The target was a CYTH domain-containing protein from Bacillaceae. Its binding site spanned strands and loops, where acidic side chains lay among aromatic and aliphatic ones.

Target sequence: MDILQFSNEELSIELILDGYHKEKGFSADADLTIRLKTSTLNFYCHSGPYYVRASSLRRFHKELVKLTGTGWLNRKTTASFSDDSGELMLTFSEIDENYAVEIELTQHLHEQRYTATHALSLECVKDCKEQIGTFLQVMK

The binder was a 66-residue miniprotein that met this surface with three strands and their adjoining loops.

Starting sequence: MSERARRTLEFVRDVLRRNRMNVDVLERAGYELRMLIRVVRNAGNKVLVLVLFKGSDFRLPLIVEV

Predicted structure:
């Protein structure tokens, strides 16, 4: 089940739900396992599993709403999402109406890090926001 | 690092060492110490774990040698 899927000429990102569970007595919030598929013109990466809490995804959606909103008094210039182990981070950003996504993958056990930044349209960022919002509604 | 965090790290190390990276069955030890250890990945003698605490949403990622 896809949490988020988007692609354009140079970038493809897919966040995939692998599993959902709750540790009895150890969490007030649901734990998700997710995978990332991402590709560019010359690279493909399928990484995971990553452990994330549902509240982290809800917070990310809330930040995306503020990133894409009108009225600059309540706006944010970034929206970020990370897993519980610090091995996956997605950051959407805006500077002067130019939007971008930064992908950071870290493998702690191999001391390896990958980063990439790609320009996005506002419409693409809004579509990502809507897909995550829809996913969160389905998970209710 | 707090004293509680240091003791948690020592416990995680000892449990993983005794079980030789077999941490999937550490629920019993976590129950007694109000924590659960979830293995995220392993490579050679290193394991990335998440420590969960009973009654809390806090997650503690650690790299432990076994």
């Amino acid at each position: 089940m896809d949490i988020l899927q988007f692609s354009n000429e140079e970038l493809s990102i897919e966040l995939i739900l692998d599993g959902y569970h709750k540790e009895k007595g150890f969490s007030a919030d649901a734990d998700l396992t997710i995978r990332l598929k991402t590709s560019t013109l010359n690279f493909y990466c399928h990484s995971g599993p990553y452990y994330v809490r549902a509240s982290s995804l809800r917070r990310f959606h809330k930040e995306l709403v503020k990133l894409t909103g009108t009225g600059w008094l309540n706006r944010k210039t970034t929206a970020s999402f990370s897993d519980d182990s610090g091995e996956l981070m997605l950051t959407f950003s805006e500077i002067d109406e130019n939007y971008a996504v930064e992908i950071e993958l870290t493998q702690h056990l191999h001391e390896q890090r990958y980063t990439a930044t790609h320009a996005l349209s506002l419409e693409c960022v809004k579509d990502c926001k809507e897909q995550i919002g829809t996913f969160l509604q389905v998970m209710k | 690092m707090s004293e509680r965090a240091r003791r948690t790290l020592e416990f995680v190390r000892d449990v993983l060492r005794r079980n030789r990276m077999n941490v999937d069955v550490l629920e019993r030890a976590g129950y007694e110490l109000r924590m659960l250890i979830r293995v995220v990945r392993n490579a050679g003698n290193k394991v990335l774990v998440l420590v969960l605490f009973k009654g809390s949403d806090f997650r503690l990622p650690l790299i432990v040698e076994v």

All structures and outcomes described here were predicted by a structural model, and none was verified by measurement. Each round began from the working design, the best variant so far, and only improvements were carried forward.

Round 1 made L50Y in the binder's second strand, where the leucine had packed against target Y51, D84 and S85. The model suggested that the mutation lowered affinity, and it was dropped. The variant could not be placed reliably on the target, so crowding by the larger ring was only a possible explanation.

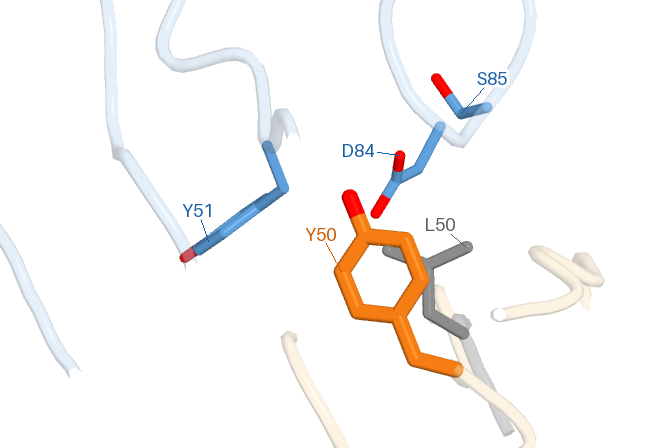
L50Y beside target Y51, D84 and S85, with the old side chain in gray, the new one in orange and target residues in blue. In every panel, a dashed line is a polar contact in that particular model; only those that persist from model to model count as bonds in the text.

Round 2 made R41D in the first strand. The arginine had formed a salt bridge with target E87, hydrogen-bonded to the backbone of P49 and rested on L109. Modelled with the target, the variant seemed a weaker binder and was set aside. Its position was uncertain, but a short, acidic side chain would probably lose the hydrogen bond and repel target E87.

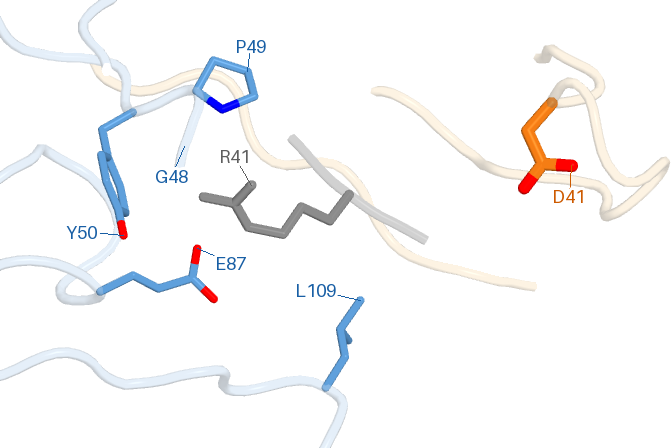
R41D laid onto the earlier design's pose, with target P49, E87 and L109.

Round 3 made V40S, at a first-strand position that lay against target Y51. Introduced into the working design, it produced a predicted loss of binding, so valine stayed. No dependable pose emerged, though a small hydroxyl would presumably cover an aromatic ring less well than valine's methyl groups.

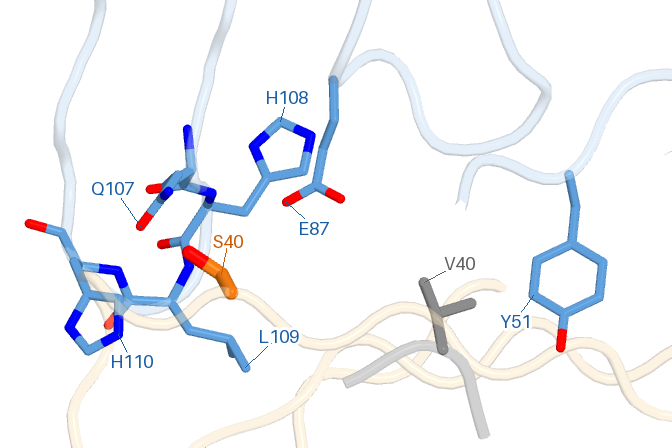
V40S superimposed on the earlier design's pose, with target Y51, E87 and L109.

Round 4 made R34D in a binder loop, where the arginine had only grazed target F26. The computed effect on binding was negligible, and the mutation was not kept. Aspartate made equally faint contact, suggesting that charge mattered little here.

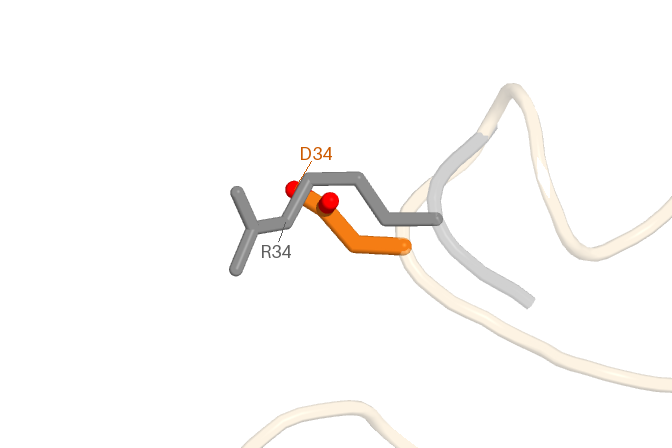
R34D, with no target residue near enough to be drawn.

Round 5 evaluated R34G at the same position on the fringe of target F26. The result was predicted to bind more tightly and became the working design. Glycine itself scarcely reached the target, but binder Y31 now packed on target F26, while binder L50, R59 and I63 lost their packing on target S85, D84 and L109, respectively. Since aspartate had made no difference, glycine's backbone freedom probably mattered more than the removal of arginine.

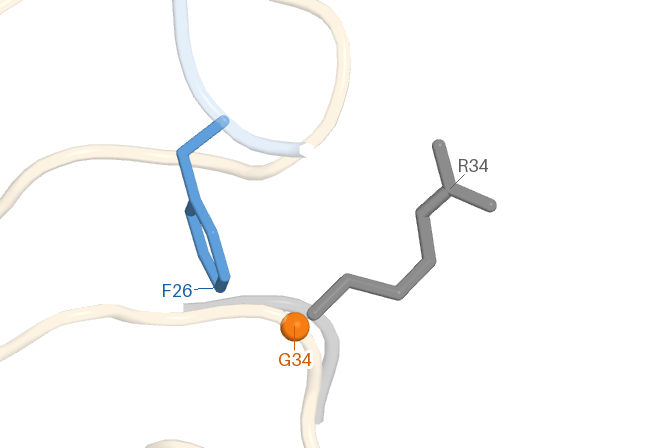
R34G near target F26.

Round 6 combined L36D in the first strand with I63V in the third. The leucine had packed on target E23 and F26, and the isoleucine on target H108. The model indicated lower affinity, and neither mutation was retained. Binder D36 touched only target F26, and binder V63 lay against target L109. An acid near target E23 was a plausible liability, although the two effects could not be separated.

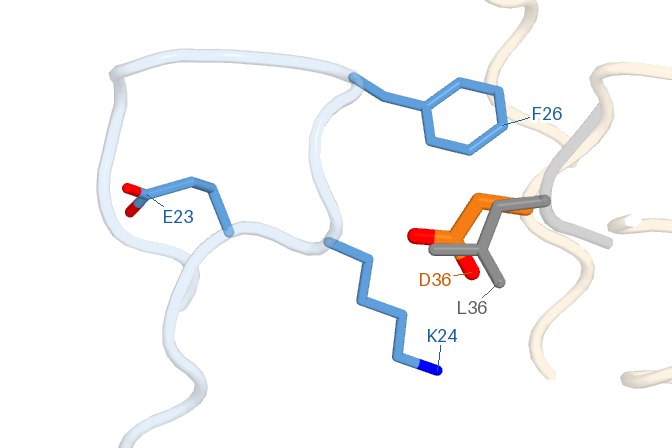
L36D with target E23, K24 and F26.

Round 7 made L48H in the second strand, where leucine had nestled against target E87, H108 and L109. In the modelled complex the variant appeared to bind more weakly, and it was discarded. Histidine hydrogen-bonded to target E87 and still packed on E87 and L109, but left H108. Binder I63 regained target L109, while binder R41 stopped packing on target E87. The new bond apparently did not repay the loss of leucine's nonpolar fit.

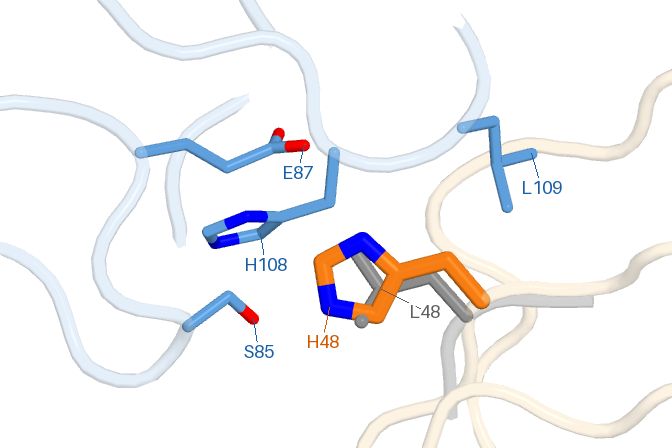
L48H among target S85, E87, H108 and L109.

Round 8 made L36R, replacing the leucine that rested on target E23 and F26. The mutation brought a predicted gain in binding and was carried forward. Arginine kept both contacts and added a salt bridge to target E23. Elsewhere, binder R59 again packed on target D84, and binder Y31 left target F26. Arginine probably suited this spot because its hydrocarbon stem could stand in for leucine while its charged tip paired with the acid.

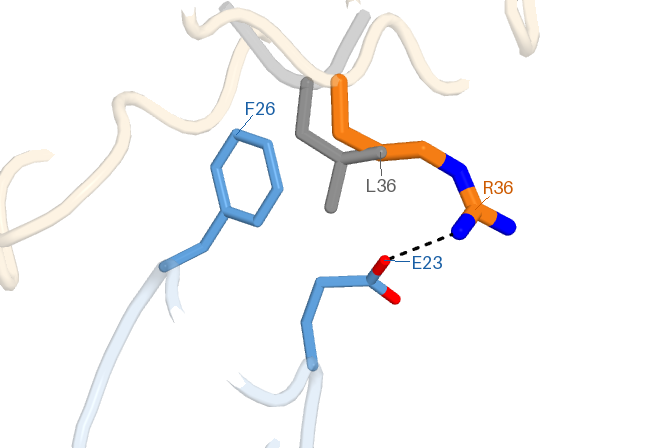
L36R with target E23 and F26.

Round 9 made R38F in the first strand, where arginine had formed a salt bridge with target D31 and packed on target Y51. Computed binding was reduced, so arginine remained. Phenylalanine preserved the packing but not the salt bridge. Binder Y31 returned to target F26, and binder D57 lost its hydrogen bond to target S27. A rigid, neutral ring seemed a poor substitute for a flexible cation near this acidic patch.

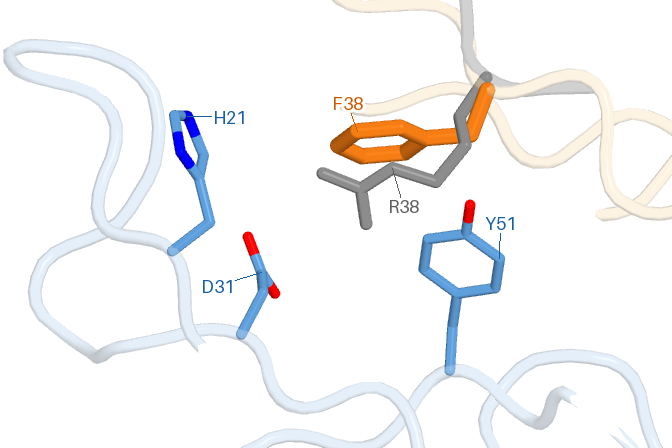
R38F with target H21, D31 and Y51.

Round 10 paired N42R in the first strand with F58E in a loop. The asparagine had just brushed target L109, and the phenylalanine had made no lasting contact. The resulting binder was predicted to hold about as tightly as the working design, which stood unchanged. Neither new side chain engaged the target any further, which probably explained the indifference.

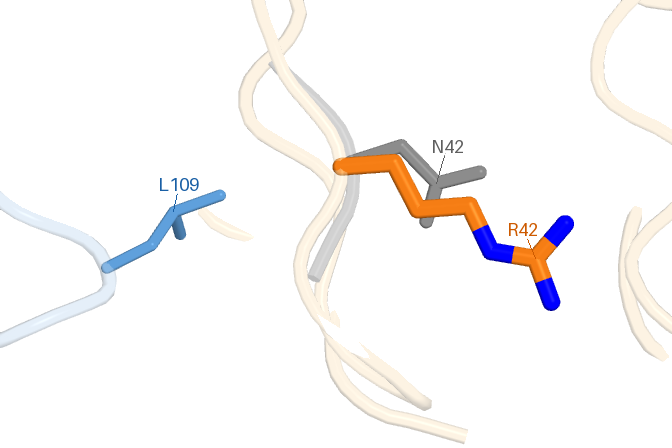
N42R near target L109.

Round 11 joined L52A, at a second-strand position that packed on target E23, with F58E, at the loop position that lacked a steady partner. The model suggested higher affinity, and both mutations entered the working design. Binder A52 packed on target F26, and binder E58 lightly touched target R53. The smaller alanine may have let the target's loop settle closer, but neither mutation was tested alone, so the credit belonged to the pair.

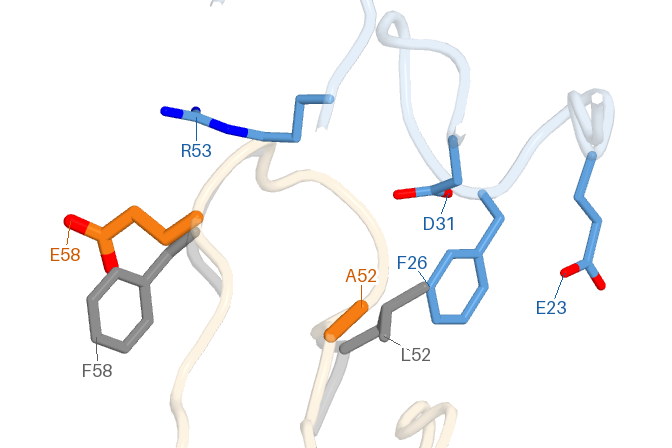
L52A and F58E with target E23, F26, D31 and R53.

Round 12 made R38K, at an arginine that by then only packed on target Y51. Modelled in the complex, the variant seemed no different as a binder and was not adopted. Lysine made the same contact. Set beside the phenylalanine result, this suggested that either long, positive side chain would serve.

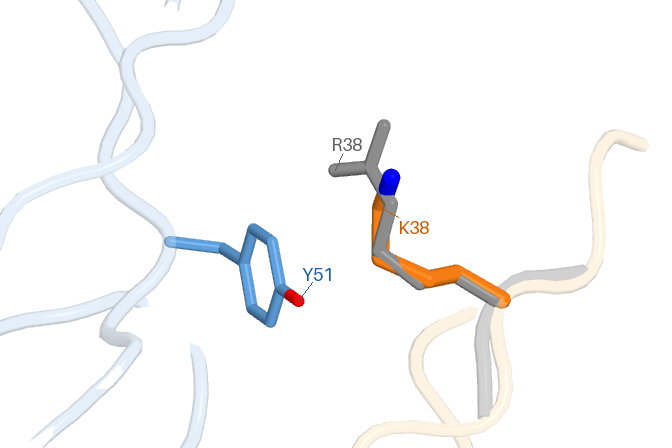
R38K beside target Y51.

Round 13 made D57Y in a binder loop. The aspartate had hydrogen-bonded to target S27 and the backbones of A28 and D29, while lying against D29 despite their like charges. Its own backbone had bonded to target R53. The mutation caused a predicted loss of binding and was dropped. Tyrosine packed on target A28 and kept only the backbone bond to R53, while binder Y31 picked up target F26. The small carboxylate's hydrogen bonds were probably worth more than relief from charge repulsion.

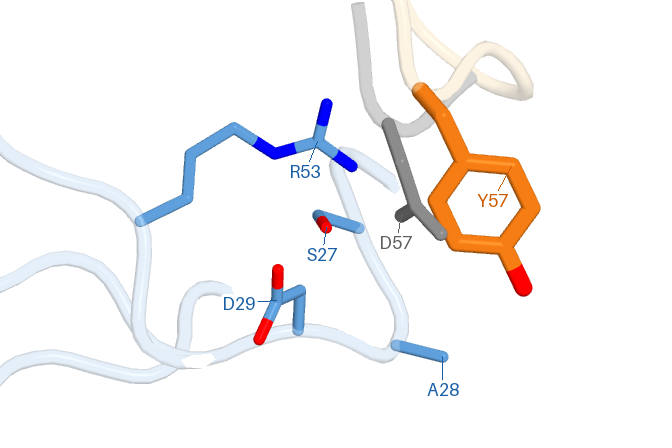
D57Y with target S27, A28, D29 and R53.

Round 14 made L48Y, where the leucine now lay against target E87 and L109. Computed binding fell far below that of the working design, which was retained. Tyrosine packed on target S85, E87, H108 and L109 and hydrogen-bonded to the S85 backbone, but binder P61 and I63 lost their hold on target S85 and H108. The ring may have gained its contacts by displacing the third strand. Like histidine, it seemed to fit less well than leucine despite an added hydrogen bond.

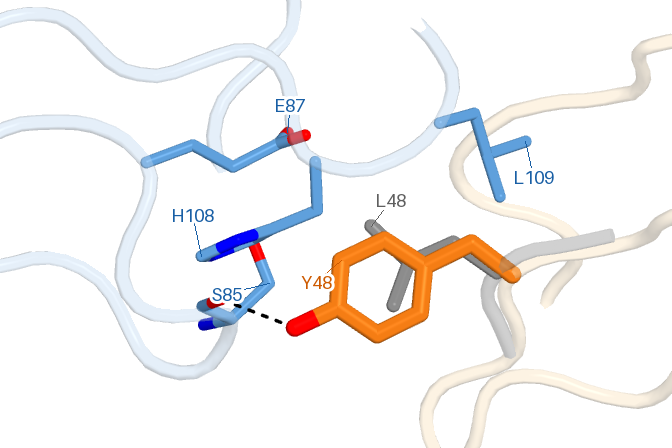
L48Y among target S85, E87, H108 and L109.

Round 15 evaluated K46R and A52E, both in the second strand. The lysine had skimmed target L109, and the alanine had rested on target F26. The result was predicted to be a looser binder and was not kept. Binder R46 packed on target L109 and hydrogen-bonded to its backbone, while binder E52 stayed on target F26 but sat near the acidic D29. Binder R59 now touched target D29 and lay close to the positive charge of target R53. Repulsion may have outweighed the added contacts, though neither mutation was isolated.

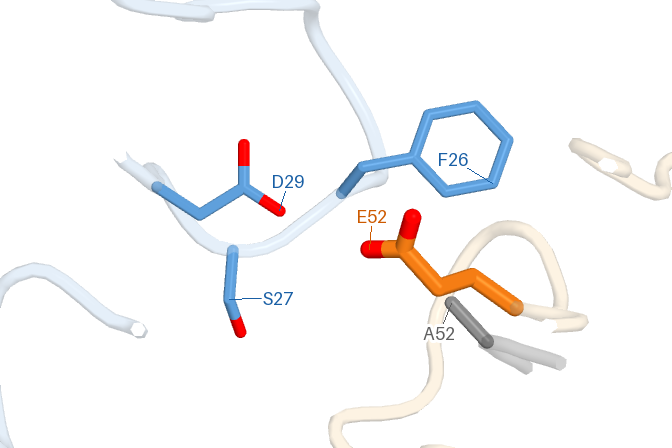
A52E with target F26, S27 and D29.

Round 16 combined R36S with V47D. The arginine had formed salt bridges with target E23 and D31 and packed on F26, whereas the second-strand valine had hardly reached target L109. The model put affinity far lower than before, and both mutations were discarded. Binder S36 touched target E23 and F26 and hydrogen-bonded to E23, while binder D47 remained marginal. Losing the salt bridges was a likely cost, but aspartate, which is poorly suited to strands, may also have unsettled the binder.

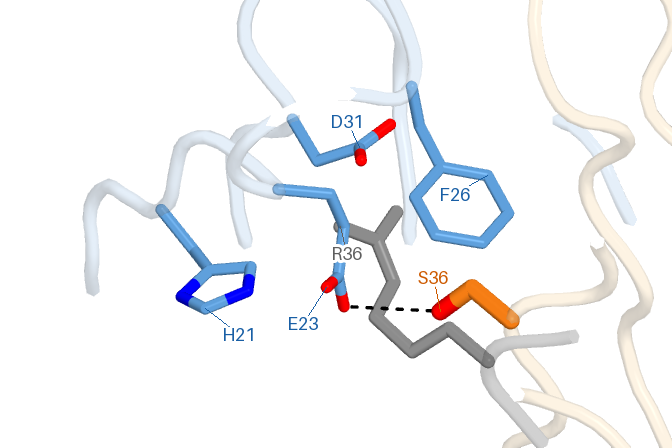
R36S with target H21, E23, F26 and D31.

The best design overall was therefore that of round 11, carrying R34G, L36R, L52A and F58E. It was predicted to bind far better than the starting design, and its interface was modelled with confidence.

Final sequence: MSERARRTLEFVRDVLRRNRMNVDVLERAGYELGMRIRVVRNAGNKVLVLVAFKGSDERLPLIVEV

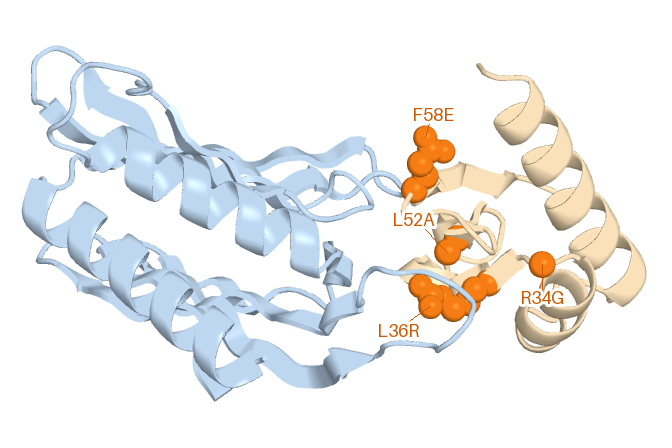
The whole final complex, with the target in pale blue, the binder in pale orange and side chains that differ from the start as orange spheres.

The predictions favored a binder whose first strand offered long, positive side chains: arginine at 36 for target E23 and D31, arginine at 41 for target E87, and arginine or lysine at 38 against target Y51. Beside these they favored aliphatic packing, with binder V40 and L50 on target Y51 and binder L48 on target E87 and L109, leaving room for binder P61 and I63 to reach the surface. Around the target's F26 loop, they preferred a flexible glycine at binder position 34, a hydrogen-bonding aspartate at 57, and a small alanine at 52 together with glutamate at 58.

They disfavored the rings tried at binder positions 38, 48, 50 and 57, serine at 40 and an acid at 41. Less certainly, because the evidence came from paired mutations, they also argued against acids at 36, 47 and 52 and serine at 36.